Interviewer: This site on a bacterial cyclase mixes acidic side chains with exposed hydrophobic ones, so a binder has to cover greasy surface while accommodating the charges beside it. Our binder is a nanobody, numbered sequentially along its chain.

Target: MVRESPFGDSRGSKTKKEINVITLIARHQVADWDKWFAVYEEQRGQLAGMGVTGEAALRSTTDGNDVVVRHEFDSLEAAEEFIKQTENPEMAEALRAGGVDPDTLTMELFHCH

Starting nanobody: EVQLQASGGGLVQAGGSLRLSCAASRSVGLFTAMGWYRQAPGKQRELVASIRRFDRTNYPDSVKGRFAISRDNAENTVYLQMNSLKPEDTAVYYCNTQLHRGREFWGQGTQVTVSS

What holds them together?

Designer: All structures and outcomes here are computed predictions, with no assay behind them. The binder's Arg26 pairs with the target's Glu80, Arg53 and framework Arg71 with Glu87, Arg56 with Asp103, and Arg101 with Glu108. Its Leu30 and Phe54 cover hydrophobic patches.

Interviewer: The first variant makes S27Q and T32K in CDR1. Ser27 rests against the target's Glu80, while Thr32 has no steady partner. Gain, loss or no change?

Designer: A predicted gain, so this becomes the running best. Gln27 hydrogen-bonds to Glu80 through its backbone and also reaches Ile83 and Lys84 on that helix. Lys32 finds no steady partner, though its charge may suit the acidic surface.

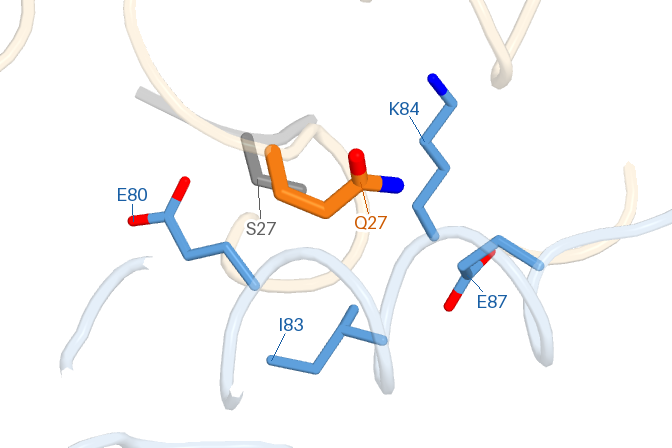
S27Q beside the target's Glu80, Ile83 and Lys84, with the old side chain gray, the new one orange and target residues blue. Throughout, dashed lines are the polar contacts of just the one model drawn; a bond that most other predictions lack is treated as absent in the text.

Interviewer: Next come Q27S, shortening that helix contact, and Q98E, at a CDR3 position with no steady partner. Hypothetically, worse or better?

Designer: Worse, by prediction. Ser27 keeps the hydrogen bond but loses Ile83 and Lys84. Glu98 adds negative charge without finding a partner, so either could be responsible.

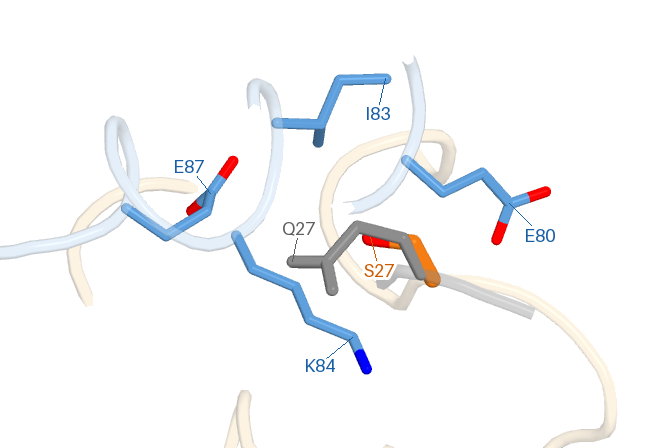
Q27S beside the target's Glu80, Ile83 and Lys84.

Interviewer: Do G29R and R53N strengthen binding? Gly29 grazes the target's Ile83, Glu87 and Met107. Arg53, in CDR2, pairs with Glu87 and lies against Leu105 and Met107.

Designer: No, predicted binding gets far weaker, and no reliable pose emerges. Arginine may not fit where glycine sat, and asparagine cannot form the salt bridge.

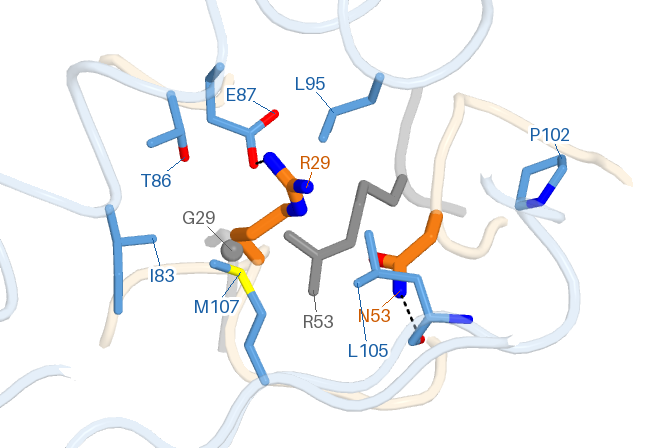
G29R and R53N near the target's Ile83, Glu87, Leu105 and Met107.

Interviewer: In CDR3, His100 touches the target's Thr106 and Met107, and Arg101 pairs with Glu108. With H100S and R101P, would binding suffer?

Designer: No, predicted binding actually improves, and both substitutions join the running best. Ser100 keeps Thr106, which Pro101 only brushes. Elsewhere, the binder's Lys32 now hydrogen-bonds to the backbone of Asp103, and Arg52 pairs with its side chain. Some contacts go, including Arg101's salt bridge, but proline may settle the loop into a better overall fit.

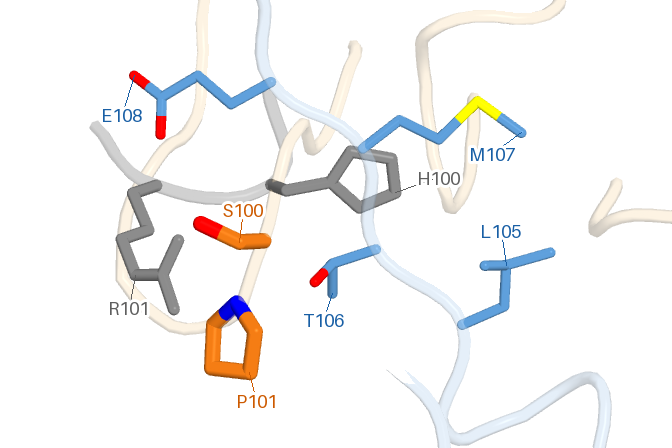
H100S and R101P beside the target's Thr106, Met107 and Glu108.

Interviewer: Leu30 covers the target's Met107 and Leu109, and Leu99 lies against Glu108. Do L30Y and L99Y improve complementarity?

Designer: No, modelled binding worsens greatly, leaving the placement uncertain. One or both rings may be too bulky against this strand.

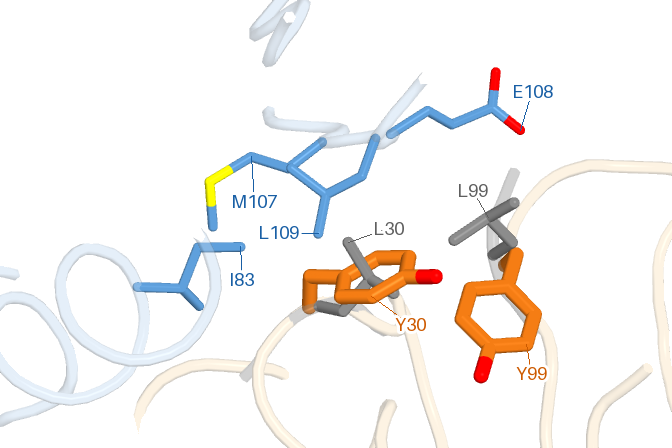
L30Y and L99Y near the target's Met107, Glu108 and Leu109.

Interviewer: Gln27 now touches the target's Glu80 and Lys84, and Lys32 bonds to the Asp103 backbone. Do Q27S and K32E make the binder stickier?

Designer: No, far less sticky in the prediction, with no dependable pose. Besides the shortened helix contact, glutamate cannot donate lysine's hydrogen bond and probably repels Asp103.

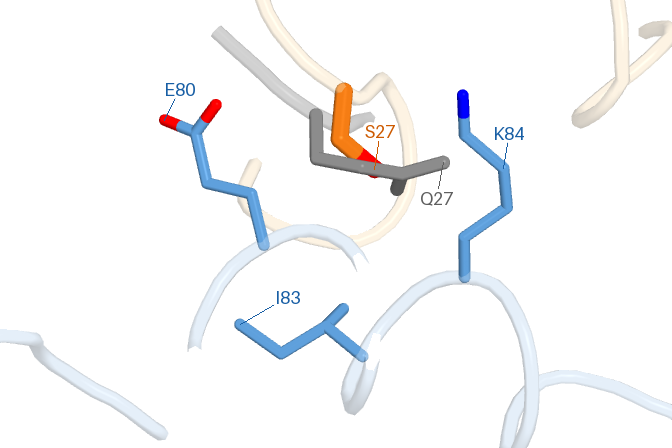
Q27S beside the target's Glu80, Ile83 and Lys84.

Interviewer: Take Q27S at that helix again, with L99F at the contact with the target's Glu108. Gain, loss or no change?

Designer: A large predicted loss. Ser27 gives up Lys84, Phe99 leaves Glu108 and merely skims Thr106 and Met107, and Ser100 loses Thr106. The ring may displace CDR3.

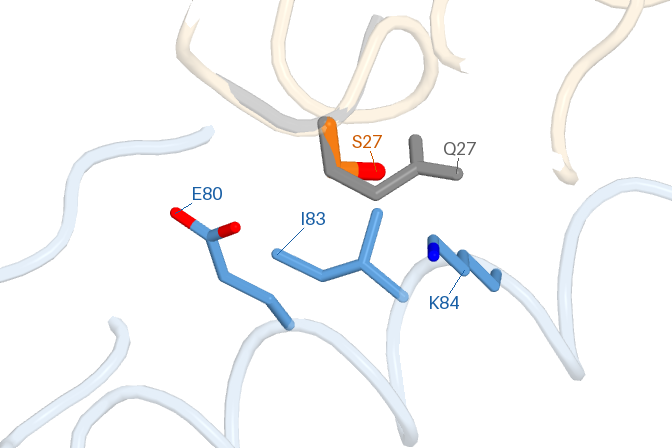
Q27S with the target's Glu80, Ile83 and Lys84.

Interviewer: Arg26 pairs with the target's Glu80. Arg53 currently touches Leu105 and hydrogen-bonds to its backbone. Would R26Y with R53Y be worse or better?

Designer: Far worse, as modelled. Tyr26 abandons Glu80, while Tyr53 lies on Leu105 and Met107 without the hydrogen bond. The binder's Asp55 also ends up near Glu87. Removing positive charge from this acidic interface is plausibly costly.

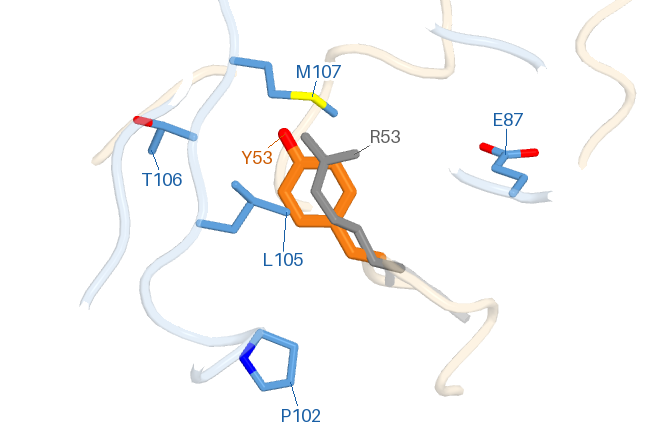
R53Y near the target's Glu87, Leu105 and Met107.

Interviewer: Do R53F and L99M, at the contacts with the target's Leu105 and Glu108 respectively, strengthen binding?

Designer: No, computed binding gets much weaker. Met99 keeps Glu108, and Phe53 covers Leu105 and Met107, but the hydrogen bonds from positions 53 and 27 disappear. Hydrophobic contact seems a poor substitute.

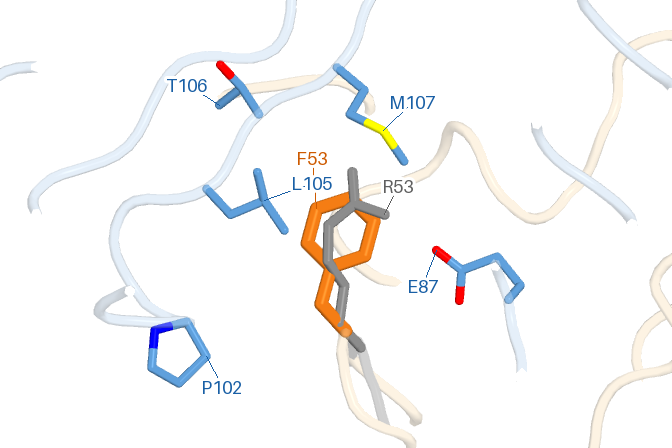
R53F near the target's Glu87, Leu105 and Met107.

Interviewer: Suppose Q27F replaces the glutamine on the target's Glu80 and Lys84, and R53Y the arginine on Leu105. Would binding suffer?

Designer: Yes, predicted binding suffers badly. Phe27 adds Ile83, and Tyr53 bonds to the Met107 backbone. However, position 27's hydrogen bond and Arg26's salt bridge to Glu80 both go, which may outweigh those additions.

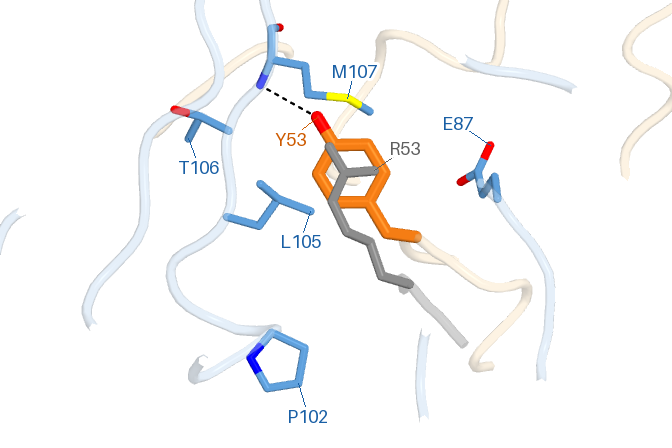
R53Y beside the target's Leu105, Thr106 and Met107.

Interviewer: In CDR3, Ser100 touches the target's Thr106, and the binder's Arg103 pairs with Glu108. Do S100R and R103K improve complementarity?

Designer: Yes, predicted binding improves, making this the running best. Arg100 keeps Thr106 and takes over the Glu108 salt bridge, while Lys103 has no steady contact. Position 100 may be the better place to supply that charge.

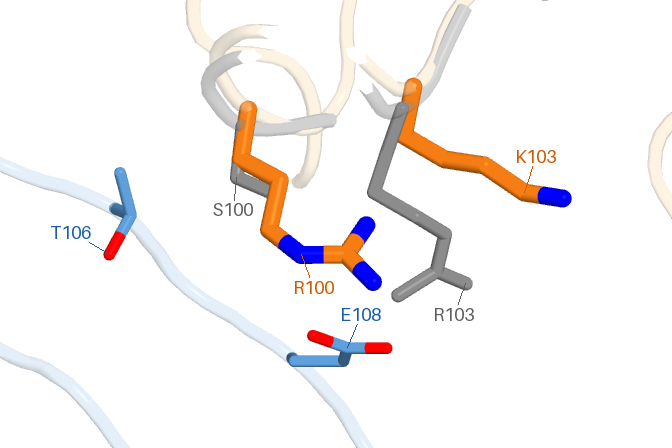
S100R and R103K beside the target's Thr106 and Glu108.

Interviewer: Leu30 still covers the target's Met107 and Leu109. Arg53 now pairs with Glu87, bonds to the Leu105 backbone and touches Met107. Do L30R and R53Y make it stickier?

Designer: No, much less sticky by prediction. Arg30 loses Met107, Tyr53 lies along the strand without the salt bridge, and Gln27's grip loosens. Charge has probably moved from where it is useful to a hydrophobic patch.

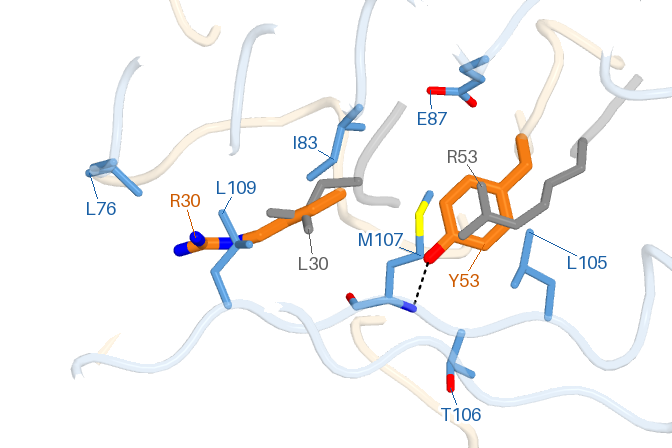
L30R and R53Y near the target's Glu87, Leu105, Met107 and Leu109.

Interviewer: Gly29 only skims the target's Ile83, Glu87 and Met107, while Arg100 holds Thr106 and Glu108. Gain, loss or no change from G29S and R100F?

Designer: A large computed loss. Ser29 makes firmer contact with Ile83 and Glu87, but Gln27's hydrogen bond goes. Phe100 touches Glu108 without balancing its charge, and Leu99 loses that contact. Either loop could be the cause.

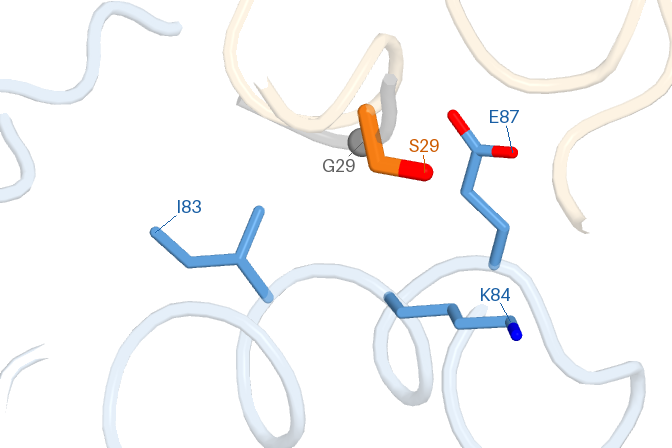
G29S beside the target's Ile83, Lys84 and Glu87.

Interviewer: L30F changes the leucine on the target's Met107 and Leu109. R56W changes a CDR2 arginine that touches Pro102 and pairs with Asp103. Worse or better?

Designer: Far worse, the prediction says. Phe30 trades Met107 for Glu108. Trp56 touches Pro102 and Asp103 but forms no salt bridge, and Phe54 loses Pro102. The rings may disturb the fit as well as costing a charge.

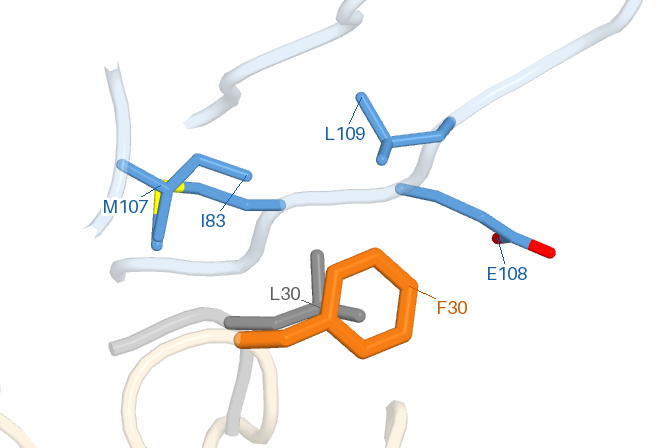
L30F near the target's Met107, Glu108 and Leu109.

Interviewer: Arg26 pairs with the target's Glu80, and Arg52 with Asp103. Do R26E and R52M strengthen binding?

Designer: No, predicted binding is far weaker. Glu26 sits close to Glu80, where repulsion is likely, and Met52 hardly reaches Asp103. Both salt bridges are gone.

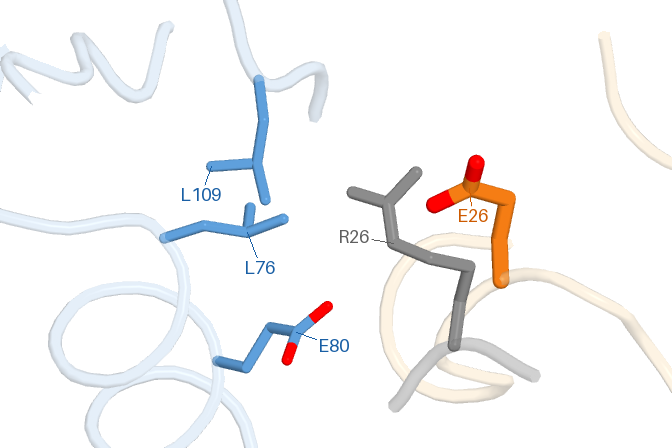
R26E near the target's Leu76, Glu80 and Leu109.

Interviewer: Phe54 nestles among the target's Ala92, Leu95 and Pro102, and Leu99 meets Glu108. With F54R and L99S, would binding suffer?

Designer: Yes, severely in the model, which finds no convincing arrangement. Arginine probably suits that hydrophobic patch poorly, and serine offers less surface than leucine.

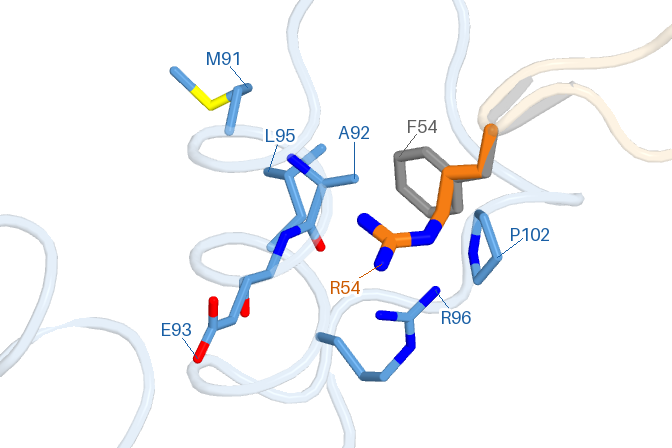
F54R, laid onto the earlier design's pose, near the target's Ala92, Leu95 and Pro102.

Interviewer: Do Q27S and R100H improve complementarity? Gln27 holds the target's Glu80 and Lys84, and Arg100 holds Thr106 and Glu108.

Designer: No, predicted binding worsens sharply. Ser27 loses Lys84 and the hydrogen bond, and His100 retains only Thr106. Both seem too short, and histidine is mostly uncharged.

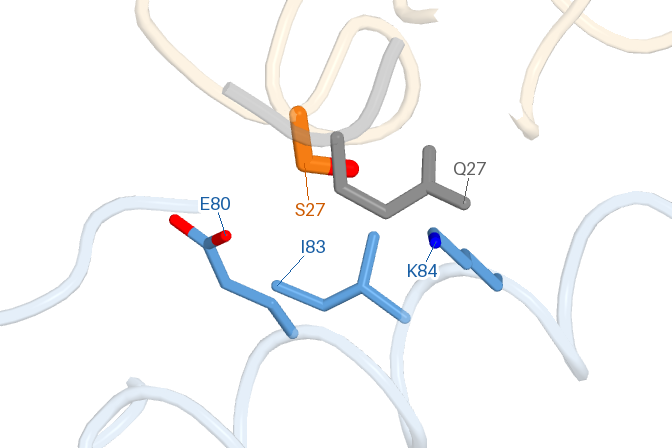
Q27S next to the target's Glu80, Ile83 and Lys84.

Interviewer: Do Q27N and R53F make it stickier? Gln27 is on the target's Glu80 and Lys84, and Arg53 spans Glu87, Leu105 and Met107.

Designer: No, it is predicted to be far less sticky. Asn27 stays on the helix and bonds to the Glu80 backbone. Phe53 keeps the hydrophobic contacts but loses the salt bridge and hydrogen bond, which is the likelier cost.

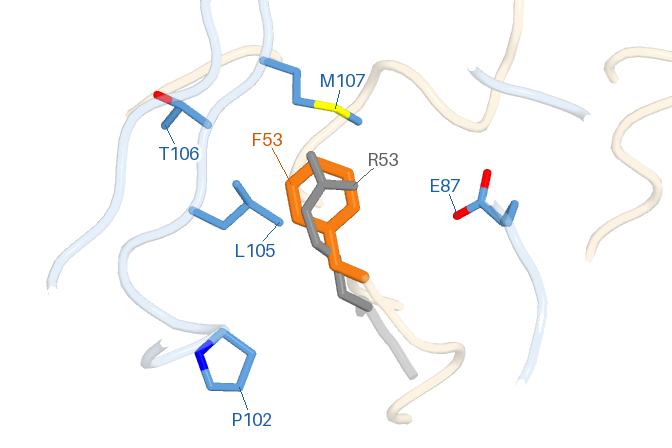
R53F beside the target's Glu87, Leu105 and Met107.

Interviewer: Which design comes out best overall?

Designer: The one carrying S27Q, T32K, H100R, R101P and R103K. Its predicted binding is far better than the start's, and its interface is modelled with confidence.

Final nanobody: EVQLQASGGGLVQAGGSLRLSCAASRQVGLFKAMGWYRQAPGKQRELVASIRRFDRTNYPDSVKGRFAISRDNAENTVYLQMNSLKPEDTAVYYCNTQLRPGKEFWGQGTQVTVSS

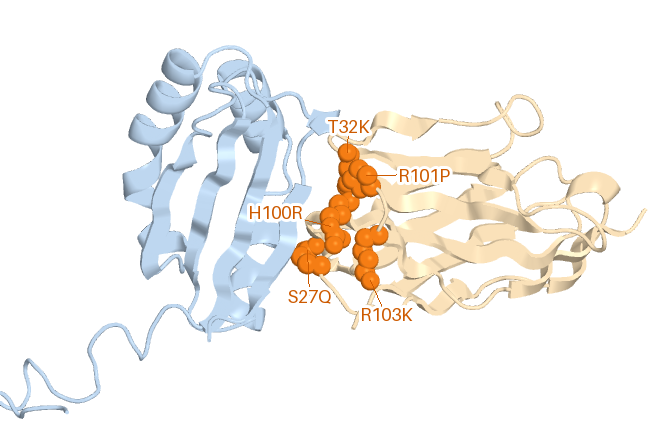
The final complex, with the target pale blue, the binder pale orange and side chains that differ from the start as orange spheres.

Interviewer: What does this target want from a binder?

Designer: Substitutions came in pairs, so each position's role is an inference. The predictions favor positive charge facing the target's acids: Arg26 at Glu80, Arg53 and Arg71 at Glu87, Arg52, Arg56 and Lys32 around Asp103, and Arg100 at Glu108. Arg53 seems especially suited because it combines charge, hydrogen bonding and hydrophobic contact.

They also favor Gln27 along the helix, Leu30 over Met107 and Leu109, Leu99 against Glu108, and Phe54 among Ala92, Leu95 and Pro102. They argue against trading the interface arginines at 26, 53, 56 or 100 for aromatic rings, enlarging Gly29 or those leucines, shortening Gln27, placing acids near the target's acids, or putting charge on its hydrophobic patches.